Side-chain replacements in a minibinder against a DUF2283 protein

A tyrosine on the target's first strand lay at the heart of this site, meeting a binder strand with its backbone and a binder helix through packing. The target was a DUF2283 domain-containing protein from Thermoactinomycetaceae, and the binder was an 89-residue minibinder. All structures and binding effects described here were predicted by a model, and none should be taken as a laboratory result.

Target sequence: MAYVHLVSNNRNIKVKNTDELEENSDLNLDFDASGKVIGIEFFGFTALKFRDMNNVKKIYTKNQSDKGIIYSFRLADIKPKKSVQVNGLVLYFKGEEFEDFVGLDITDVNLYGREILDSLTI

Starting binder sequence: MTPREALLERWVAPIRRRIPDREEQRALVAAFRRLYARLDPDEDDVQEYRERVVVNGKTYDVTVTDFGLAGILLLEIRNENDRDRFLLQ

Backbone model:
Amino acid sequence: MAYVHLVSNNRNIKVKNTDELEENSDLNLDFDASGKVIGIEFFGFTALKFRDMNNVKKIYTKNQSDKGIIYSFRLADIKPKKSVQVNGLVLYFKGEEFEDFVGLDITDVNLYGREILDSLTI
Amino acid sequence: MTPREALLERWVAPIRRRIPDREEQRALVAAFRRLYARLDPDEDDVQEYRERVVVNGKTYDVTVTDFGLAGILLLEIRNENDRDRFLLQ
Repeated sequence: MAYVHLVSNNRNIKVKNTDELEENSDLNLDFDASGKVIGIEFFGFTALKFRDMNNVKKIYTKNQSDKGIIYSFRLADIKPKKSVQVNGLVLYFKGEEFEDFVGLDITDVNLYGREILDSLTI
Repeated sequence: MTPREALLERWVAPIRRRIPDREEQRALVAAFRRLYARLDPDEDDVQEYRERVVVNGKTYDVTVTDFGLAGILLLEIRNENDRDRFLLQ
């Protein structure tokens, strides 16, 4: 099992609700009261991939997109076939049926904080 | 309830579901809770704690890893008598 905190691990940050991702039940999303995803919980074989990460301190890459600068987290160097957009994030999957999570993009940099994201970027 | 507080209970349930023997369940849950309690939430560097659990003639290796500033937390439970690596969901 794995958990990815998308905000500082601060004791003042509270989970308002937790929802299973409709497209893939191996992902649970934790939301705060404002509707921001503050963490993602991973089950199953997806969680195994986190053990094999090469760089556990600088987990993002900064990329240019049509919508500006984004921060990308990838578990594998694989072109995704499917994606799910949630508030300020895009979740990527290897398979046509949303199987095999392979990464995410942070698309709303202001929502998550550029300074913190830069500190975790290669 | 913070994500860190929620994970204690949320991750106990999969252990109980995957490990049907009640004595093994109890031992593995207790090991997880001991290891999780050792994590310093303010530590910036990687923290990793491991405990070997011997129960019913089986040896389990329980590992909790906190990657610090990257914000990634792992729980791994491996049966050392099994050649395949095993993570509980």

At the start, binder G71, L73 and L75 formed backbone hydrogen bonds with target H5, Y3 and M1. On the binder's first helix, W11 lay against target M1, A2 and Y3, while R10 formed salt bridges with target D30 and E41. Binder I72 and L74 touched target F50. Each trial made replacements in the baseline, meaning the best binder up to that point, and was compared with it.

Trial 1 combined E48D, F67A and L75F, and scored about level with the baseline. The shorter aspartate lost the salt bridge to target R51, alanine only grazed target V56 where the ring had rested, and F75 kept just the backbone bond to target M1. New contacts elsewhere, including a hydrogen bond from binder R10 to target T18, may have offset these losses. The baseline stayed unchanged.

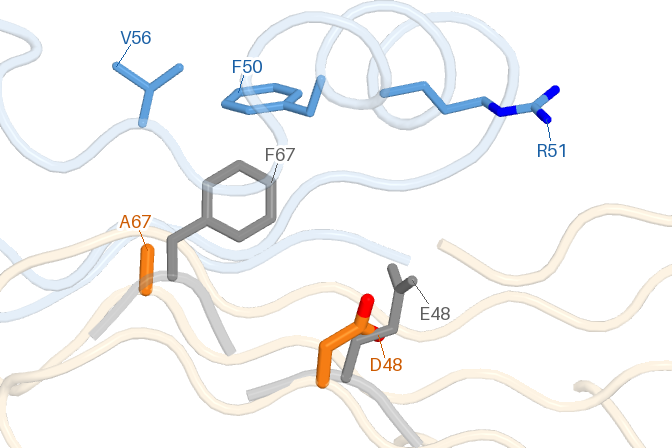
F67A and E48D near target F50, R51 and V56, with old side chains in gray, new ones in orange and target residues in blue. The close-ups each come from a single predicted structure, whose polar contacts are dashed; the text follows the consensus of the predictions, so the two can differ.

Trial 2, with P3L, D45E and V46I, was comparable by the score. Leucine on the first helix kept proline's contacts with target Y3 and V15, reached H5 and I13, and made a backbone bond to I13. In a binder loop, E45 preserved the salt bridge to target K57, and I46 settled against target V56. The extra contacts brought no net benefit, and none of the replacements was kept.

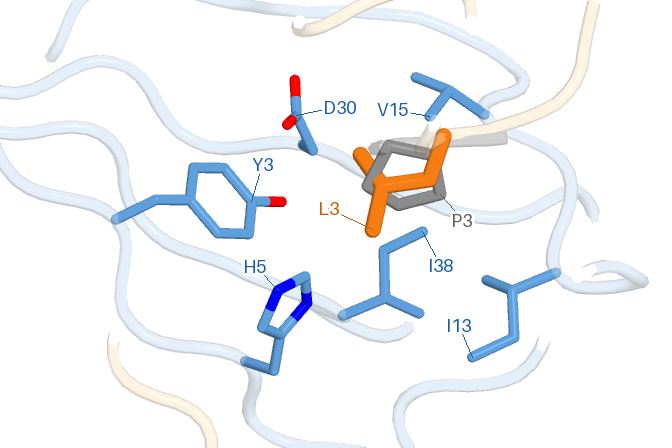
P3L beside target Y3, H5, I13 and V15.

Trial 3 made L87Q and left the score essentially unchanged. Leucine in the binder's tail had rested on target L48, which the polar glutamine hardly reached. That hydrophobic contact apparently mattered little, and the baseline stood.

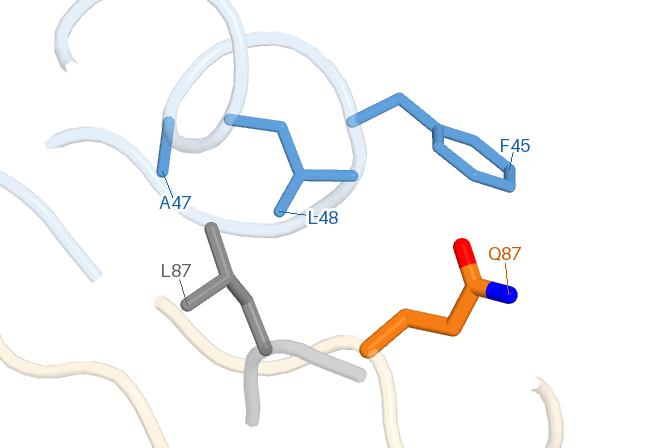
L87Q near target F45, A47 and L48.

In trial 4, L73M was expected to bind about as well as the baseline. Both residues held target Y3 through the backbone, a bond that exchanging one nonpolar side chain for another need not disturb. Leucine stayed.

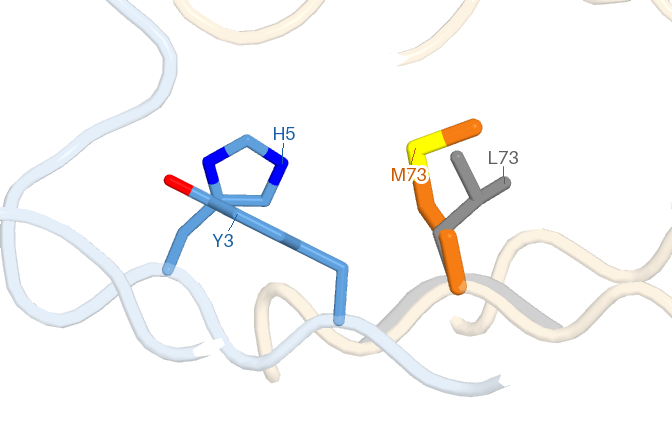
L73M beside target Y3 and H5.

Trial 5 brought together R10S, L75Y and L88R, and scored far below the baseline. The model could not place this variant reliably. Serine lacked the charge and reach for the salt bridges to target D30 and E41, while the other two replacements altered residues bonded through their backbones to target M1. Any of the three could have contributed, and all were discarded.

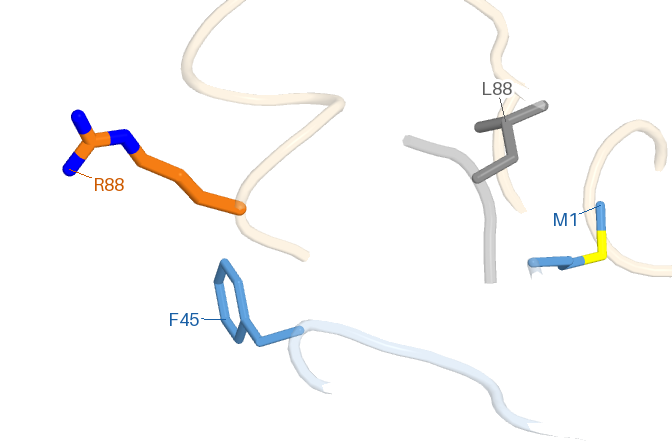
L88R near target M1 and F45, with the variant laid onto the earlier design's pose.

Trial 6 made A6Y, which was expected to be a much stronger binder. Alanine on the first helix had made no lasting contact. Tyrosine packed against target I13, V15 and D30 and hydrogen-bonded to D30, suggesting that a ring with a polar tip suited this partly hydrophobic, partly acidic patch. Nearby, binder M1 gained a backbone bond to target I13, and binder P3 reached target H5 and N9. This design became the baseline.

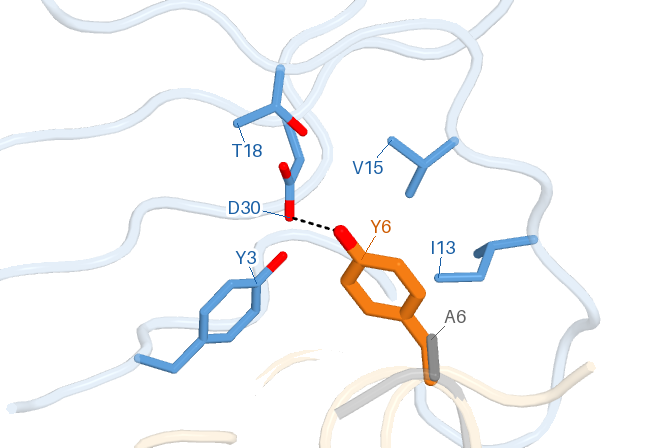
A6Y among target I13, V15 and D30, with the old binder laid onto the new pose.

In trial 7, P3V was inferior by the score. Valine kept proline's contacts with target H5 and I13 but lost N9, and the backbone of binder R4 lost its hydrogen bond to N9 as well. Proline's rigid ring may have helped hold the start of the helix against this target loop, a contact absent from the earlier baseline on which leucine was tried. Proline was retained.

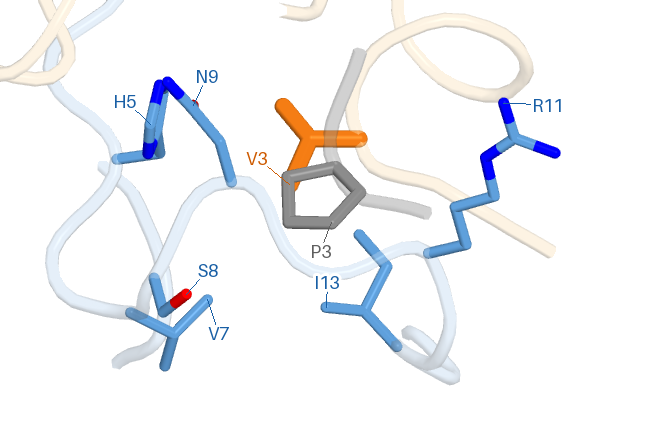
P3V near target H5, N9 and I13.

Trial 8 made R4F and was expected to be a much weaker binder. Arginine had lain against target N9 and bonded to it through the backbone. The variant gave no dependable pose, so its contacts could not explain the size of the drop. It was set aside.

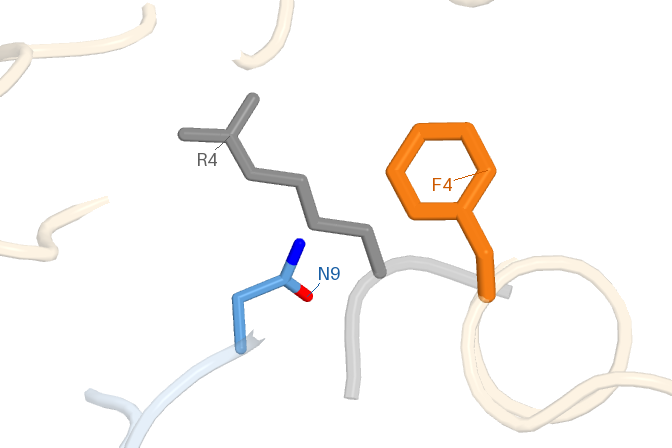
R4F near target N9, with the variant laid onto the earlier design's pose.

Trial 9 paired T63Y with G71S and scored below the baseline. Tyrosine on the second strand only brushed target R51, as threonine had, and serine kept the backbone bond to target H5. Elsewhere, binder P14 lost contact with target F43, and binder V46 and F67 with target V56. The added bulk may have shifted the fit, though neither replacement could be singled out. Both were dropped.

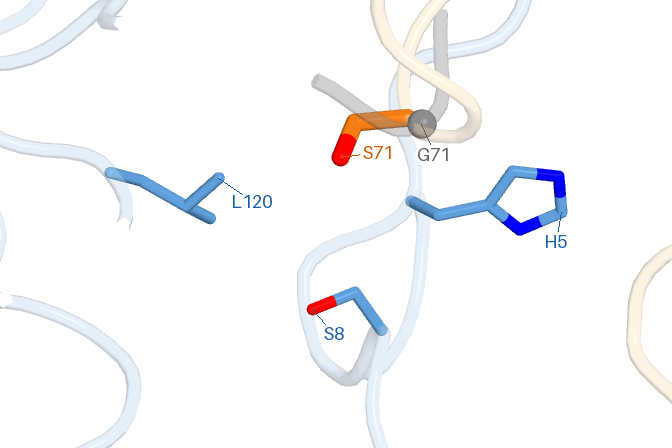
G71S near target H5, S8 and L120.

Trial 10 combined Y6M, T65Q and Q89S, and was predicted to be a weaker binder. Methionine touched only target V15, giving up I13 and the hydrogen bond to D30, and binder M1 and P3 slipped back toward their starting contacts. Q65 made no steady contact, and S89 lost glutamine's contact with target L48. The pattern fitted a need for tyrosine's ring and hydroxyl, although the other replacements may have contributed. The baseline held.

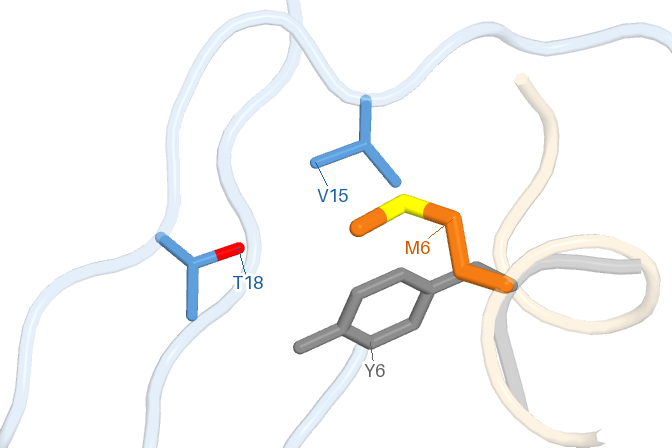
Y6M near target V15 and T18, with the old binder laid onto the new pose.

Trial 11 paired R4F with L73K and was superior by the score. Lysine kept the backbone bond to target Y3 and added a hydrogen bond to target H5, which neither leucine nor methionine had offered. F4 retained the backbone bond to target N9 but did not pack against it. Since R4F alone had fared very poorly, lysine was the likelier source of the gain, but it was never tried alone and the two may have depended on each other. Both entered the baseline.

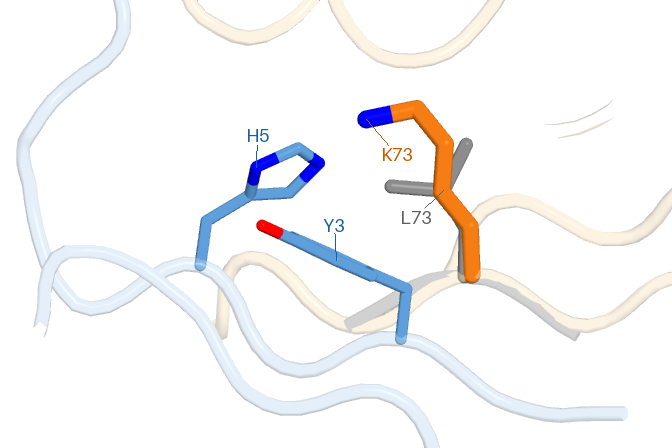
L73K beside target Y3 and H5.

Trial 12, with M1Y and R10F, scored far below the new baseline. Tyrosine at the binder's N-terminus lost the backbone bond to target I13, and binder P3 came away from target H5, N9 and I13. Phenylalanine packed on target M1, Y3 and E41 but could form no salt bridges with D30 and E41. As in trial 5, the result suggested that this acidic pair favored a positive partner, without isolating the effect. Neither replacement was kept.

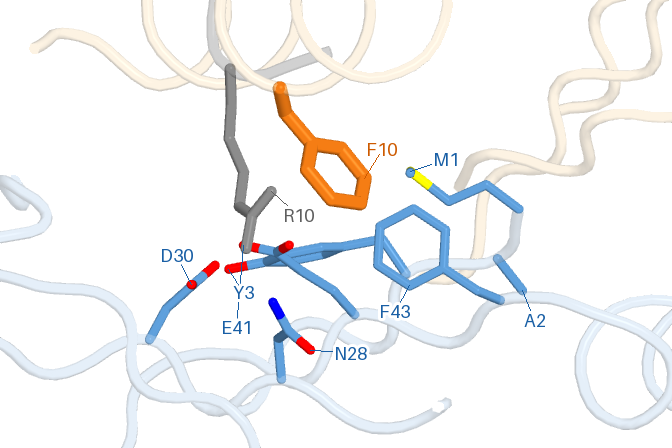
R10F among target M1, Y3, D30 and E41.

In trial 13, K73L with L74K was far inferior by the score. No reliable pose emerged. The first replacement removed the group that had bonded to target H5, and the second put a positive charge where leucine had packed against target A2 and R51. Partial burial of that charge beside an arginine was a plausible cost, and the baseline stayed.

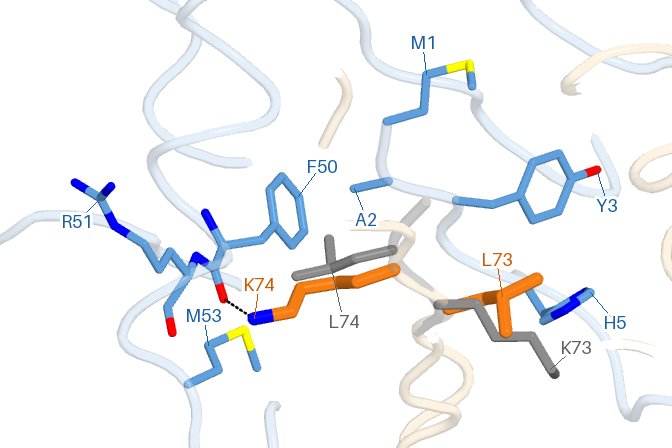
L74K and K73L near target A2, Y3, H5, F50 and R51.

Trial 14 made R17V and I72D, giving a design expected to be a much weaker binder. Position 17 on the binder's helix had no lasting contact before or after. I72 had nestled against target V4, F50 and M53, whereas aspartate held no steady contact and the binder took a different pose. The cost of burying a carboxylate in that hydrophobic patch was the likelier cause. The pair was rejected.

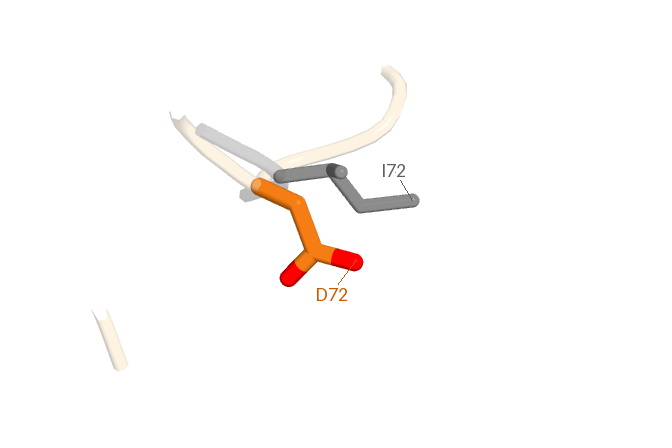
I72D, with the old binder laid onto the new pose and no target residue close enough to be drawn.

Trial 15 combined P41E, L74E and L75W, and scored far below the baseline. The complex could not be modelled with confidence. P41, in a binder loop, had only skimmed target N9, but L74 and L75 belonged to the pairing strand. Designs with either charge at position 74 had now fared badly, consistent with a preference for a nonpolar residue, though tryptophan might also have crowded target M1. Nothing was carried forward.

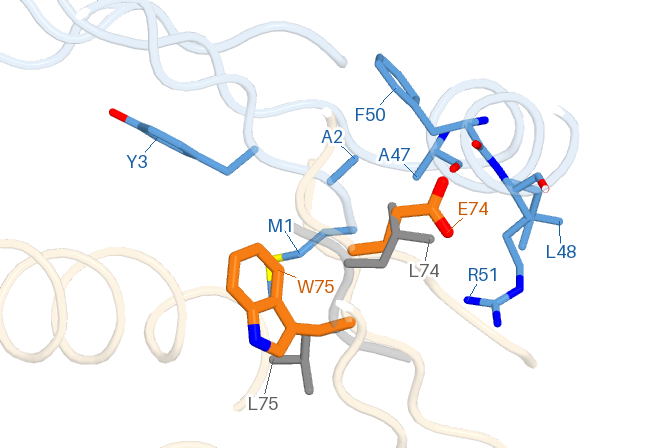
L74E and L75W near target M1, A2, F50 and R51, with the variant laid onto the earlier design's pose.

Trial 16, with P14R, L69R and E76A, scored above the baseline. R14 kept proline's contact with target M1, packed on F43 and added a salt bridge to E41. In a binder loop, R69 hydrogen-bonded to target S119, including its backbone, where leucine had only grazed L120. A76 gave up glutamate's salt bridge to target R51. The long arginines' new polar contacts probably outweighed that loss, and all three replacements joined the baseline.

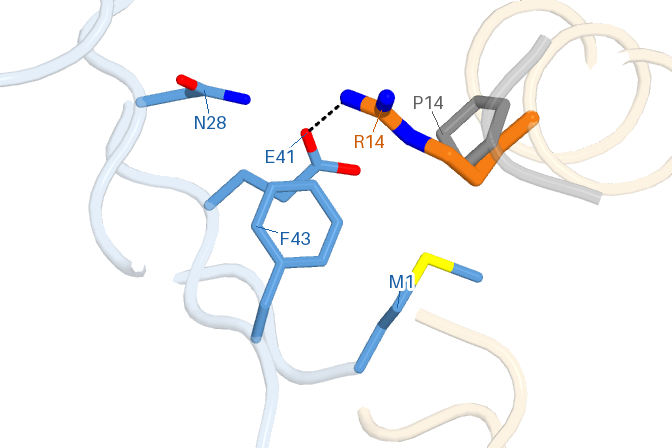
P14R near target M1, F43 and E41.

Trial 17 made P3V, R14P and K73L, and was far inferior by the score. Valine again lost target N9, despite gaining Y3 and a backbone bond to I13. Proline gave up target F43 and the E41 salt bridge, and leucine lost the side-chain bond to target H5. Binder M1 and Y6 also lost their contacts with target I13. These losses may have compounded one another, and the baseline was retained.

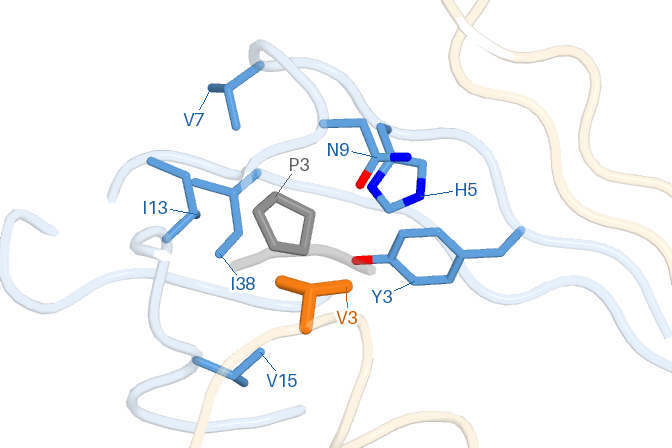
P3V among target Y3, H5, N9 and I13.

The best design overall came from trial 16 and carried R4F, A6Y, P14R, L69R, L73K and E76A. Its interface was predicted with confidence, and it was expected to be a much stronger binder than the starting design.

Final binder sequence: MTPFEYLLERWVARIRRRIPDREEQRALVAAFRRLYARLDPDEDDVQEYRERVVVNGKTYDVTVTDFGRAGIKLLAIRNENDRDRFLLQ

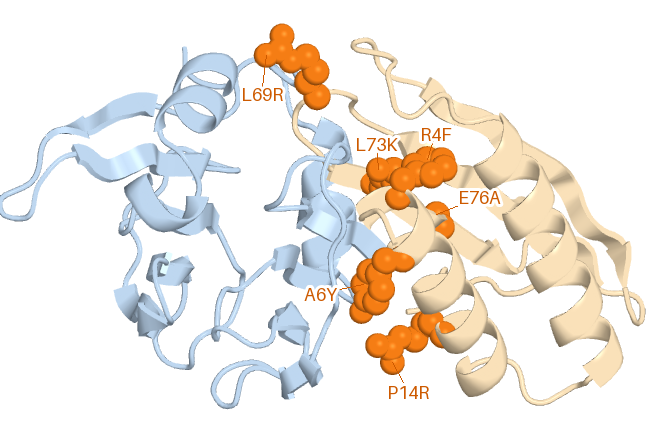
The final complex, with the target in pale blue, the binder in pale orange and the side chains that differ from the start as orange spheres.

The predictions favored a binder whose residues 71, 73 and 75 paired through the backbone with target H5, Y3 and M1. Along that strand they favored hydrophobic residues at 72 and 74, facing target V4, F50 and M53 and target A2, F50 and R51 respectively, and a lysine at 73 that could bond to target H5. On the helix, the clearest preference was for tyrosine at 6, covering target I13 and V15 while bonding to D30. The best design also had proline at 3 against target N9, arginines at 10 and 14 meeting the acidic D30 and E41 patch, and a loop arginine at 69 reaching target S119. Binder W11 lay against target M1, A2 and Y3 but was never varied.

The changes to avoid, by these predictions, were valine at binder position 3 and phenylalanine at 4 on its own, along with, on evidence from combined replacements only, a charge at 72 or 74 and loss of the arginine at 10. Peripheral contacts at binder positions 48, 67, 76 and 87 appeared more forgiving.